User: My target is the cryptic POLO box 1 domain of Xenopus laevis PLK4, a kinase that controls centriole duplication.

Target sequence: TLRSIISPLNAERLKPIRQKTKNAVVSILESGEVCMEFLKEQNSQERVKEVLRISCDGNLIYVYHPNEGKGFPLVDRPPSPPENRLSYTFDSLPEKYWKKYQYAAKFIKLVRSK

Starting nanobody: QVQLVETGGGLVQPGGSLRLSCTASGFRIILSLMHWVRQAPGKGLEWLSGIEILDGDTFYADSVKGRFTISRDNAKNTLYLQMNSLQPDDTAVYFCAKPRLGGGPRSSYYWGQGTQVTVSS

Predicted starting complex, target first:
Amino acid sequence: TLRSIISPLNAERLKPIRQKTKNAVVSILESGEVCMEFLKEQNSQERVKEVLRISCDGNLIYVYHPNEGKGFPLVDRPPSPPENRLSYTFDSLPEKYWKKYQYAAKFIKLVRSK
Amino acid sequence: QVQLVETGGGLVQPGGSLRLSCTASGFRIILSLMHWVRQAPGKGLEWLSGIEILDGDTFYADSVKGRFTISRDNAKNTLYLQMNSLQPDDTAVYFCAKPRLGGGPRSSYYWGQGTQVTVSS
Repeated sequence: TLRSIISPLNAERLKPIRQKTKNAVVSILESGEVCMEFLKEQNSQERVKEVLRISCDGNLIYVYHPNEGKGFPLVDRPPSPPENRLSYTFDSLPEKYWKKYQYAAKFIKLVRSK
Repeated sequence: QVQLVETGGGLVQPGGSLRLSCTASGFRIILSLMHWVRQAPGKGLEWLSGIEILDGDTFYADSVKGRFTISRDNAKNTLYLQMNSLQPDDTAVYFCAKPRLGGGPRSSYYWGQGTQVTVSS
């Protein structure tokens, strides 16, 4: 399981931050959630195609694909989770999302280390 | 407030080397995608190189691959560009850049003031 590799991330008491990477935007939201917005370029615009939205304590993960997979424009905040979002716990997260979660965890650990 | 200050430019002979520095303040460089770009006289901006957040994977434009090396010193909050085998067509103002997420569908960038590199015999 993912627990055999890392512990759940923890974003408690961290200030909000939003950082563009090459293929994603990584955020700590005002709510304390940690968010990864994965981007693809379409028609000379970057669009959000997949979102991982992780609770502050790292234990609840929503995965969704905005506009039924057609994507959503990149703006100043992540798209809200739709009713048809996938929902996982840390211990039930499918292996295909483990590297993405680990990236978020590494980001949080570094933000905290100052 | 985000500030970027480029230094290390100068006059160099063809075949020479130069190391540019970009000192960042107002943010931690390890937590940001960083780029080097240049603008030759009378020309548009040309993207040269980038370094990713966290793990620091690097990537380069074909025109400089093998000659230029991007790196950073996280403790000094400083980005570097090592330029080797310089030629006259490398003459330009060199800028470091950081993505700025704003209120539009596309990102803009924070830029420094730039540092002049002149390659001439």

What is the site like?

Reply: It spans a target helix bearing Tyr103, Lys106, Phe107, Leu110 and Val111, a basic stretch from Arg18 to Lys22, the acidic Glu41 and Glu46, and a loop carrying Leu74 and Val75. Numbering is sequential along each chain, not by an antibody scheme. All structures and changes in binding here are computed, not measured.

User: With the starting nanobody as the baseline, how does Leu33Phe/Ile53Pro/Gly104Ser fare?

Reply: It is predicted to be neutral, so the baseline stays. Phe33 adds a backbone hydrogen bond with target Lys20 and contact with Lys22, while Pro53 keeps target Thr21 but gives up Tyr103 and Phe107. These changes may cancel. Ser104 makes no lasting contact.

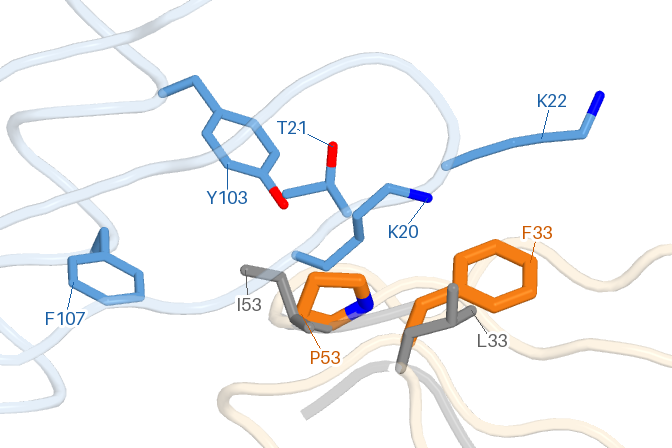
Ile53Pro and Leu33Phe near target Lys20, Thr21 and Phe107, with old side chains gray, new ones orange and target residues blue. Dashes in these pictures mark polar contacts in a single prediction; the discussion ignores those that don't recur across predictions.

User: What about Glu52Tyr/Leu54Val/Asp55Trp/Gly104Asn?

Reply: This candidate ranks far lower. It has no reliable pose, so its contacts are unknown. Replacing the acids that meet target Lys22 and Lys106 with bulky aromatics may be costly, but no swap is isolated.

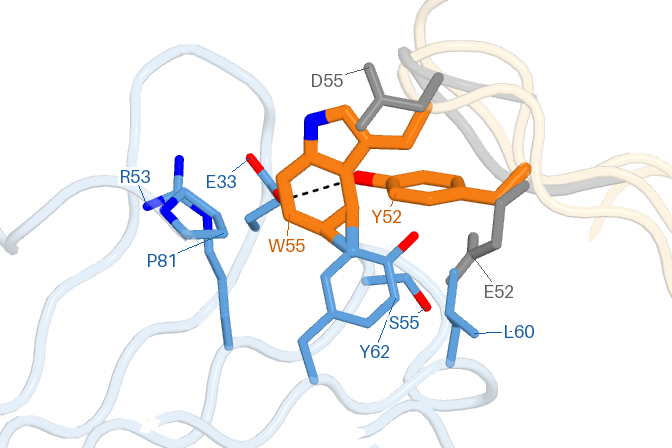
Glu52Tyr and Asp55Trp, with the old binder overlaid on the new pose, near target Glu33, Arg53 and Tyr62.

User: And Leu101Val/Pro105Gly?

Reply: It comes out level. The smaller Val101 keeps leucine's contacts with target Arg18, Lys20 and Val25 and adds Leu74. Pro105 only grazes the target, so glycine has little contact to lose.

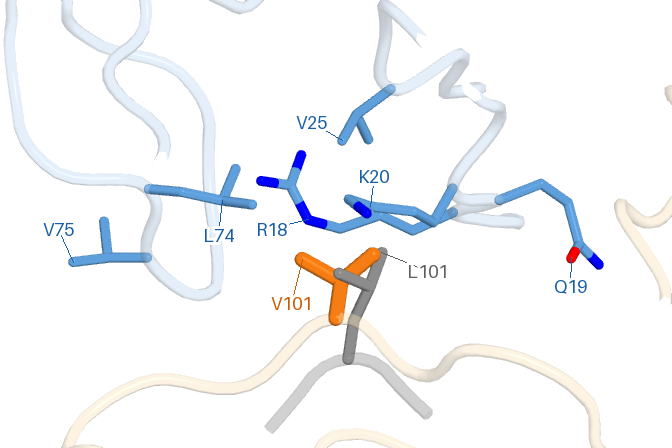
Leu101Val among target Arg18, Lys20, Val25 and Leu74.

User: How does Arg28Ile/Ile30Tyr/Ser32Asn/Leu101Glu do?

Reply: It falls far behind in the prediction, with no dependable placement. Isoleucine cannot reproduce Arg28's side-chain hydrogen bonds to the target backbone at Leu110 and Val111, and Glu101 puts charge where leucine meets target Val25. Either could contribute.

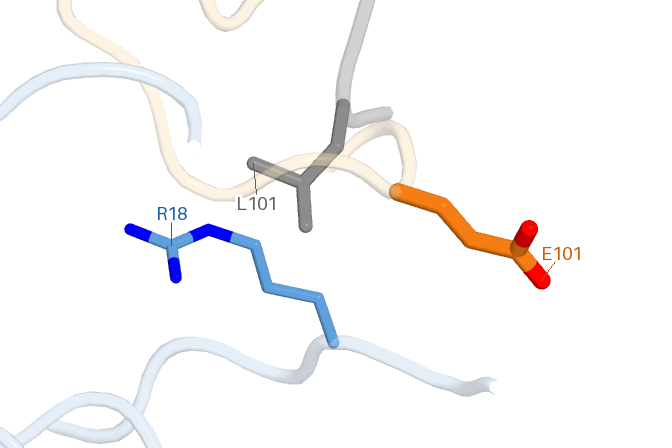
Leu101Glu near target Arg18, with the old binder overlaid on the new pose.

User: What happens with Leu33Asn/Leu101Ile/Ser107Arg?

Reply: It ranks lower. Asn33 still touches target Thr21, while Ile101 trades target Val25 for Gln19 and Leu74. Arg107 pairs with target Glu46 but sits near the similarly charged Lys20. Binder Arg28, Leu31 and Leu54 each lose contacts on the helix, which may explain the drop.

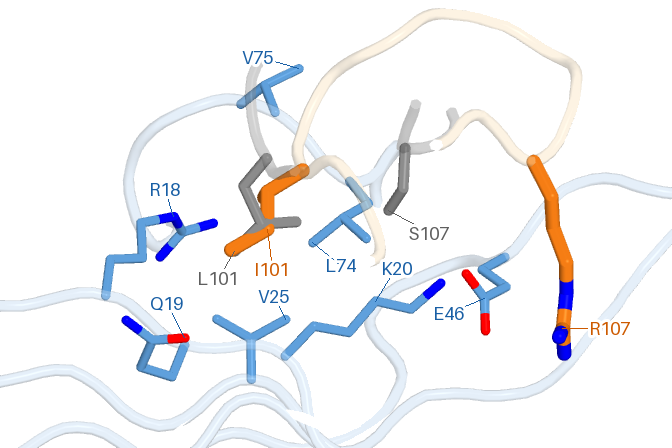
Leu101Ile and Ser107Arg near target Lys20, Val25, Glu46 and Leu74.

User: And Ile53Pro/Leu54Val/Pro105Gly?

Reply: This comes out ahead in the prediction and becomes the baseline. Pro53 exchanges isoleucine's aromatic contacts for a backbone hydrogen bond to target Tyr103, and Val54 preserves leucine's contacts along the helix. Binder Leu33 gains a backbone bond with target Lys20, while Gly105 stays free. A more compact CDR2 may seat better, though the swaps share the credit.

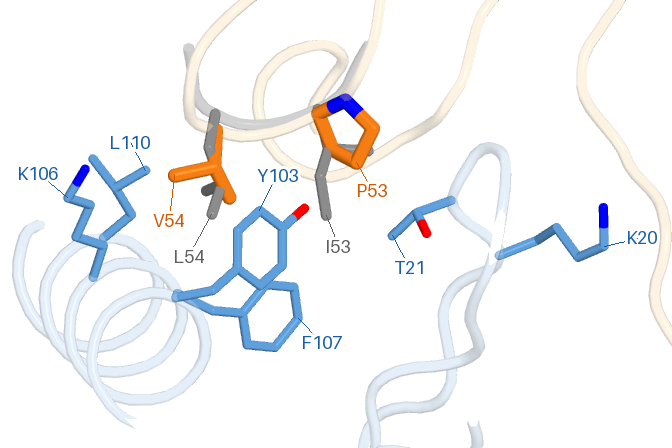
Leu54Val and Ile53Pro near target Thr21, Tyr103, Phe107 and Leu110.

User: What does Leu101Val/Gly102Ser/Gly103Thr/Ser107Arg do?

Reply: It is predicted to be beneficial, and all four swaps carry forward. Val101 adds target Leu74, which Ser102 brushes, and Thr103 reaches target Val75. Unlike serine, Arg107 forms salt bridges with target Glu41 and Glu46. Binder Gly104 and Gly105 gain backbone hydrogen bonds with target Leu74 and Glu46, respectively. Val101 and Arg107 appear earlier without a gain, so the benefit probably depends on their surroundings.

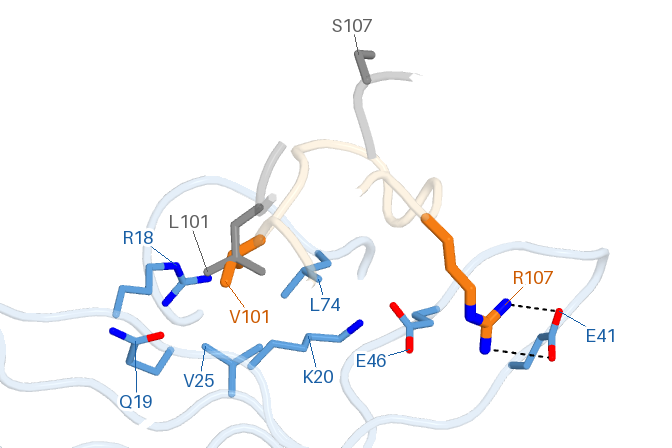
Leu101Val and Ser107Arg near target Lys20, Glu41, Glu46 and Leu74.

User: How about Ile30Val/Leu33Ser/Asp55Gly?

Reply: It ranks alongside the baseline, which stays. Val30 retains target Leu110, and Ser33 adds a hydrogen bond to the backbone of target Lys22. That may offset losing Asp55's salt bridge with target Lys106.

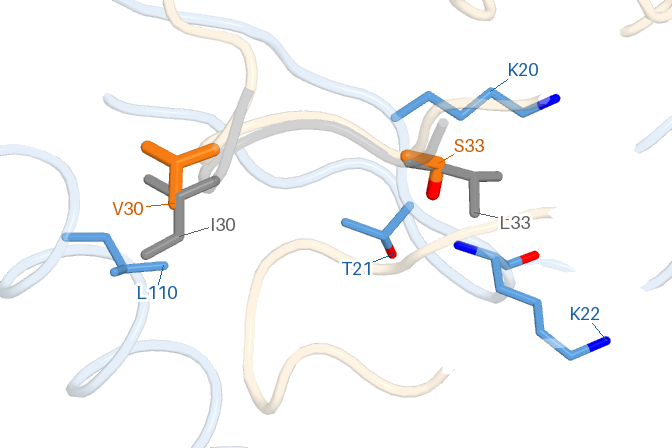
Leu33Ser and Ile30Val near target Thr21, Lys22 and Leu110.

User: And Gly104Thr/Arg107His?

Reply: The pair is predicted to be neutral. Thr104 loses the backbone bond with target Leu74. His107 replaces the salt bridges with a hydrogen bond to target Glu41 and still rests against Glu46, suggesting that a polar contact can suffice there.

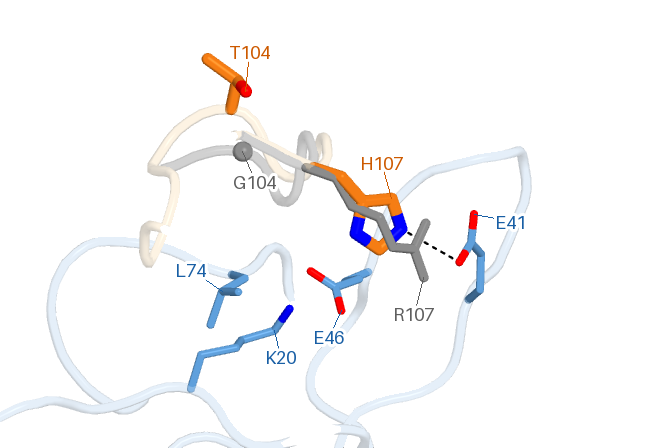
Arg107His and Gly104Thr near target Glu41, Glu46 and Leu74.

User: Where does Pro53Val/Phe59Tyr/Gly105Met land?

Reply: Behind the baseline in the prediction. Val53 touches target Phe107 instead of Thr21, and Tyr59 keeps target Lys22. Met105 meets target Gln45 but loses glycine's backbone bond with Glu46. Binder Leu33 also loses its bond with target Lys20, so a poorer backbone fit is plausible.

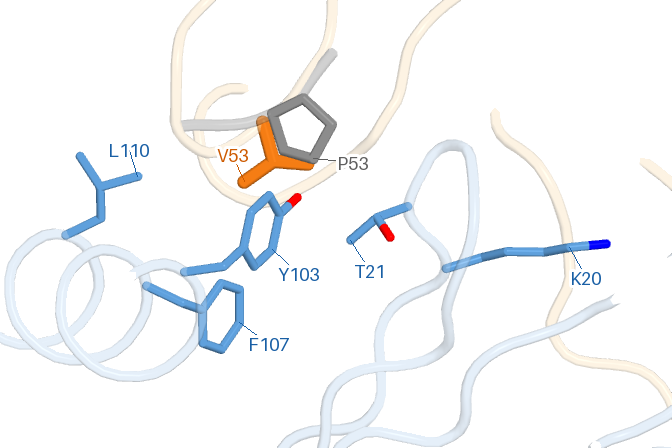
Pro53Val near target Thr21, Tyr103 and Phe107.

User: What about Ile30Val/Leu33Ser/Asp55Gly/Tyr109Phe?

Reply: Its rank is essentially unchanged. Again Val30 holds target Leu110, Ser33 bonds to target Lys22, and Gly55 forfeits the salt bridge. Neither tyrosine nor phenylalanine at binder position 109 steadily touches the target.

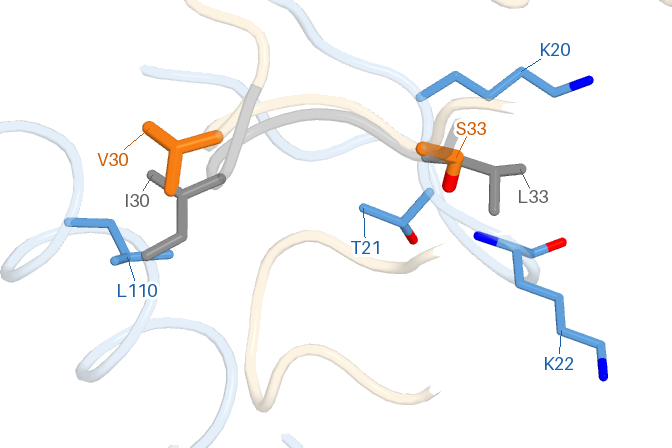
Leu33Ser and Ile30Val beside target Lys20, Lys22 and Leu110.

User: And Leu33Gly/Glu52Asp?

Reply: This candidate is predicted to be deleterious. Gly33 keeps the backbone bond with target Lys20 but has no side chain to cover Thr21. The shorter Asp52 still bonds to target Lys22, yet leans on Tyr103 instead, hydrogen bonding there too. Lost packing on target Thr21 and Lys22 may outweigh the additions.

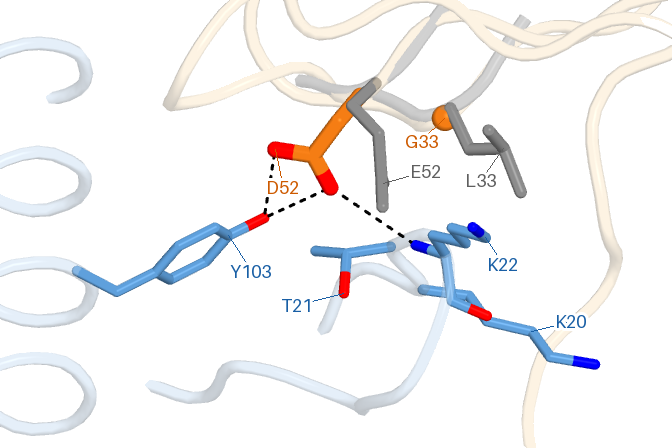
Glu52Asp and Leu33Gly near target Thr21, Lys22 and Tyr103.

User: How does Ser32Asp/Ser102Ile/Thr103Met compare?

Reply: It ranks much lower, and the swapped residues' own contacts hardly explain why. Asp32 and Ile102 remain peripheral, and Met103 keeps target Val75. The harm may be indirect: binder Lys98 loses its hydrogen bond to target Gln19, and binder Val101 leaves target Arg18 and Val25.

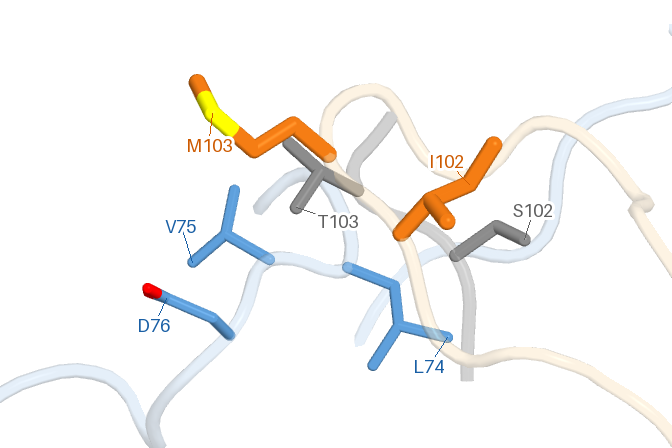
Thr103Met and Ser102Ile near target Leu74, Val75 and Asp76.

User: What of Asp57Glu/Pro99Ser?

Reply: It ranks higher and becomes the baseline. The contacts offer no clear reason: binder position 57 stays off the target, and Ser99 lies against target Lys20 as proline does. Binder Leu33 exchanges its backbone bond with that lysine for packing.

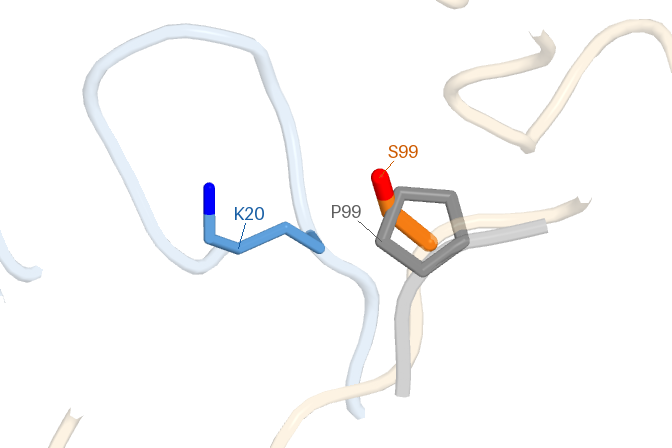
Pro99Ser beside target Lys20.

User: And Leu33Gln/Pro53Tyr/Thr103Phe/Gly104His?

Reply: It comes out far behind in the prediction, and its pose is uncertain. Large rings replace small residues that meet target Thr21, Val75 and Leu74, so crowding is possible. Gln33 also makes a hydrophobic contact position polar.

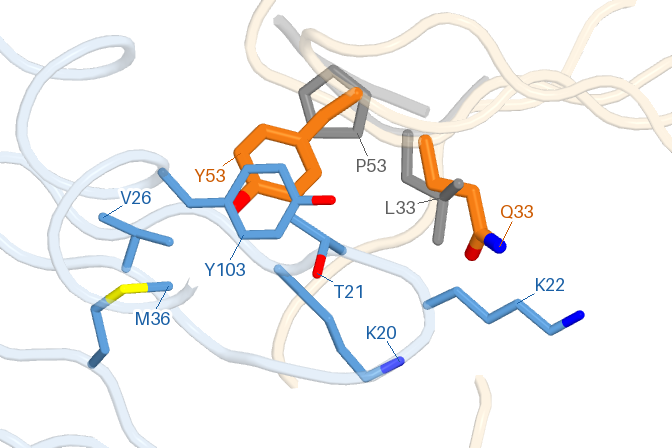
Pro53Tyr and Leu33Gln near target Lys20, Thr21, Lys22 and Tyr103.

User: How does Ile30Val/Glu57Asp/Ser99Glu fare?

Reply: It is predicted to be neutral, leaving the baseline in place. Val30 keeps target Leu110, and Asp57 makes no lasting contact. Glu99 gains a salt bridge with target Lys20 but approaches target Glu46, so attraction and repulsion may balance.

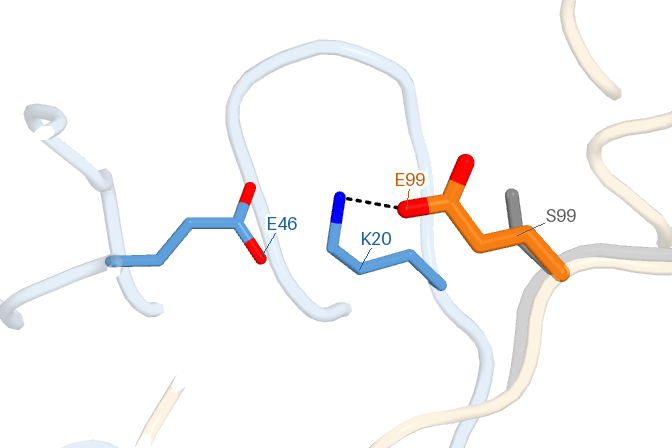
Ser99Glu near target Lys20 and Glu46.

User: Which design is best overall?

Reply: The one carrying Ile53Pro/Leu54Val/Asp57Glu/Pro99Ser/Leu101Val/Gly102Ser/Gly103Thr/Pro105Gly/Ser107Arg. It ranks far above the start, with a confidently predicted interface.

Its sequence: QVQLVETGGGLVQPGGSLRLSCTASGFRIILSLMHWVRQAPGKGLEWLSGIEPVDGETFYADSVKGRFTISRDNAKNTLYLQMNSLQPDDTAVYFCAKSRVSTGGRRSYYWGQGTQVTVSS

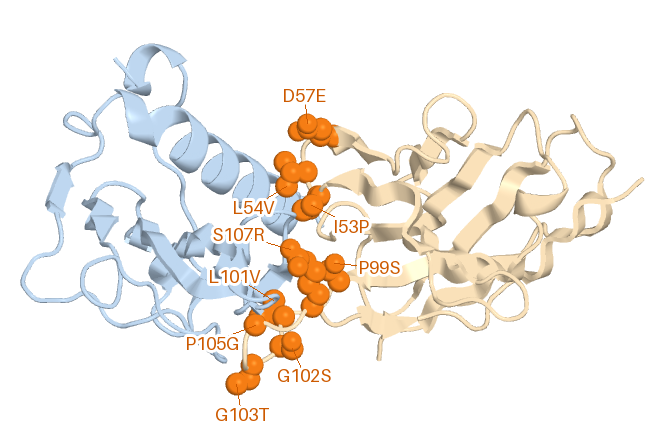
The final complex, with the target pale blue, the binder pale orange and side chains that differ from the start as orange spheres.

User: What does this target want from a binder?

Reply: On the helix, the predictions favor aliphatic side chains at binder positions 30, 31 and 54, covering the patch around target Phe107 and Leu110, with binder Arg28 bonding to the backbone.

Along the basic stretch, they favor binder Glu52 and Phe59 against target Lys22, a compact Pro53 and a side chain at 33 against target Thr21, and Lys98 bonding to target Gln19.

In CDR3, they favor Val101 and Thr103 against target Leu74 and Val75, glycines at 104 and 105 making backbone bonds, and Arg107 facing the target's glutamates, although Thr104 with His107 does about as well. Glu57 and Ser99 are favored together for unclear reasons, while Asp55's salt bridge appears replaceable.

The predictions disfavor candidates that load CDR2 or the CDR3 tip with several bulky residues, strip the packing from target Thr21 and Lys22, or remove binder Arg28 while putting charge at 101. These swaps come in groups, so the combinations are better supported than any single residue.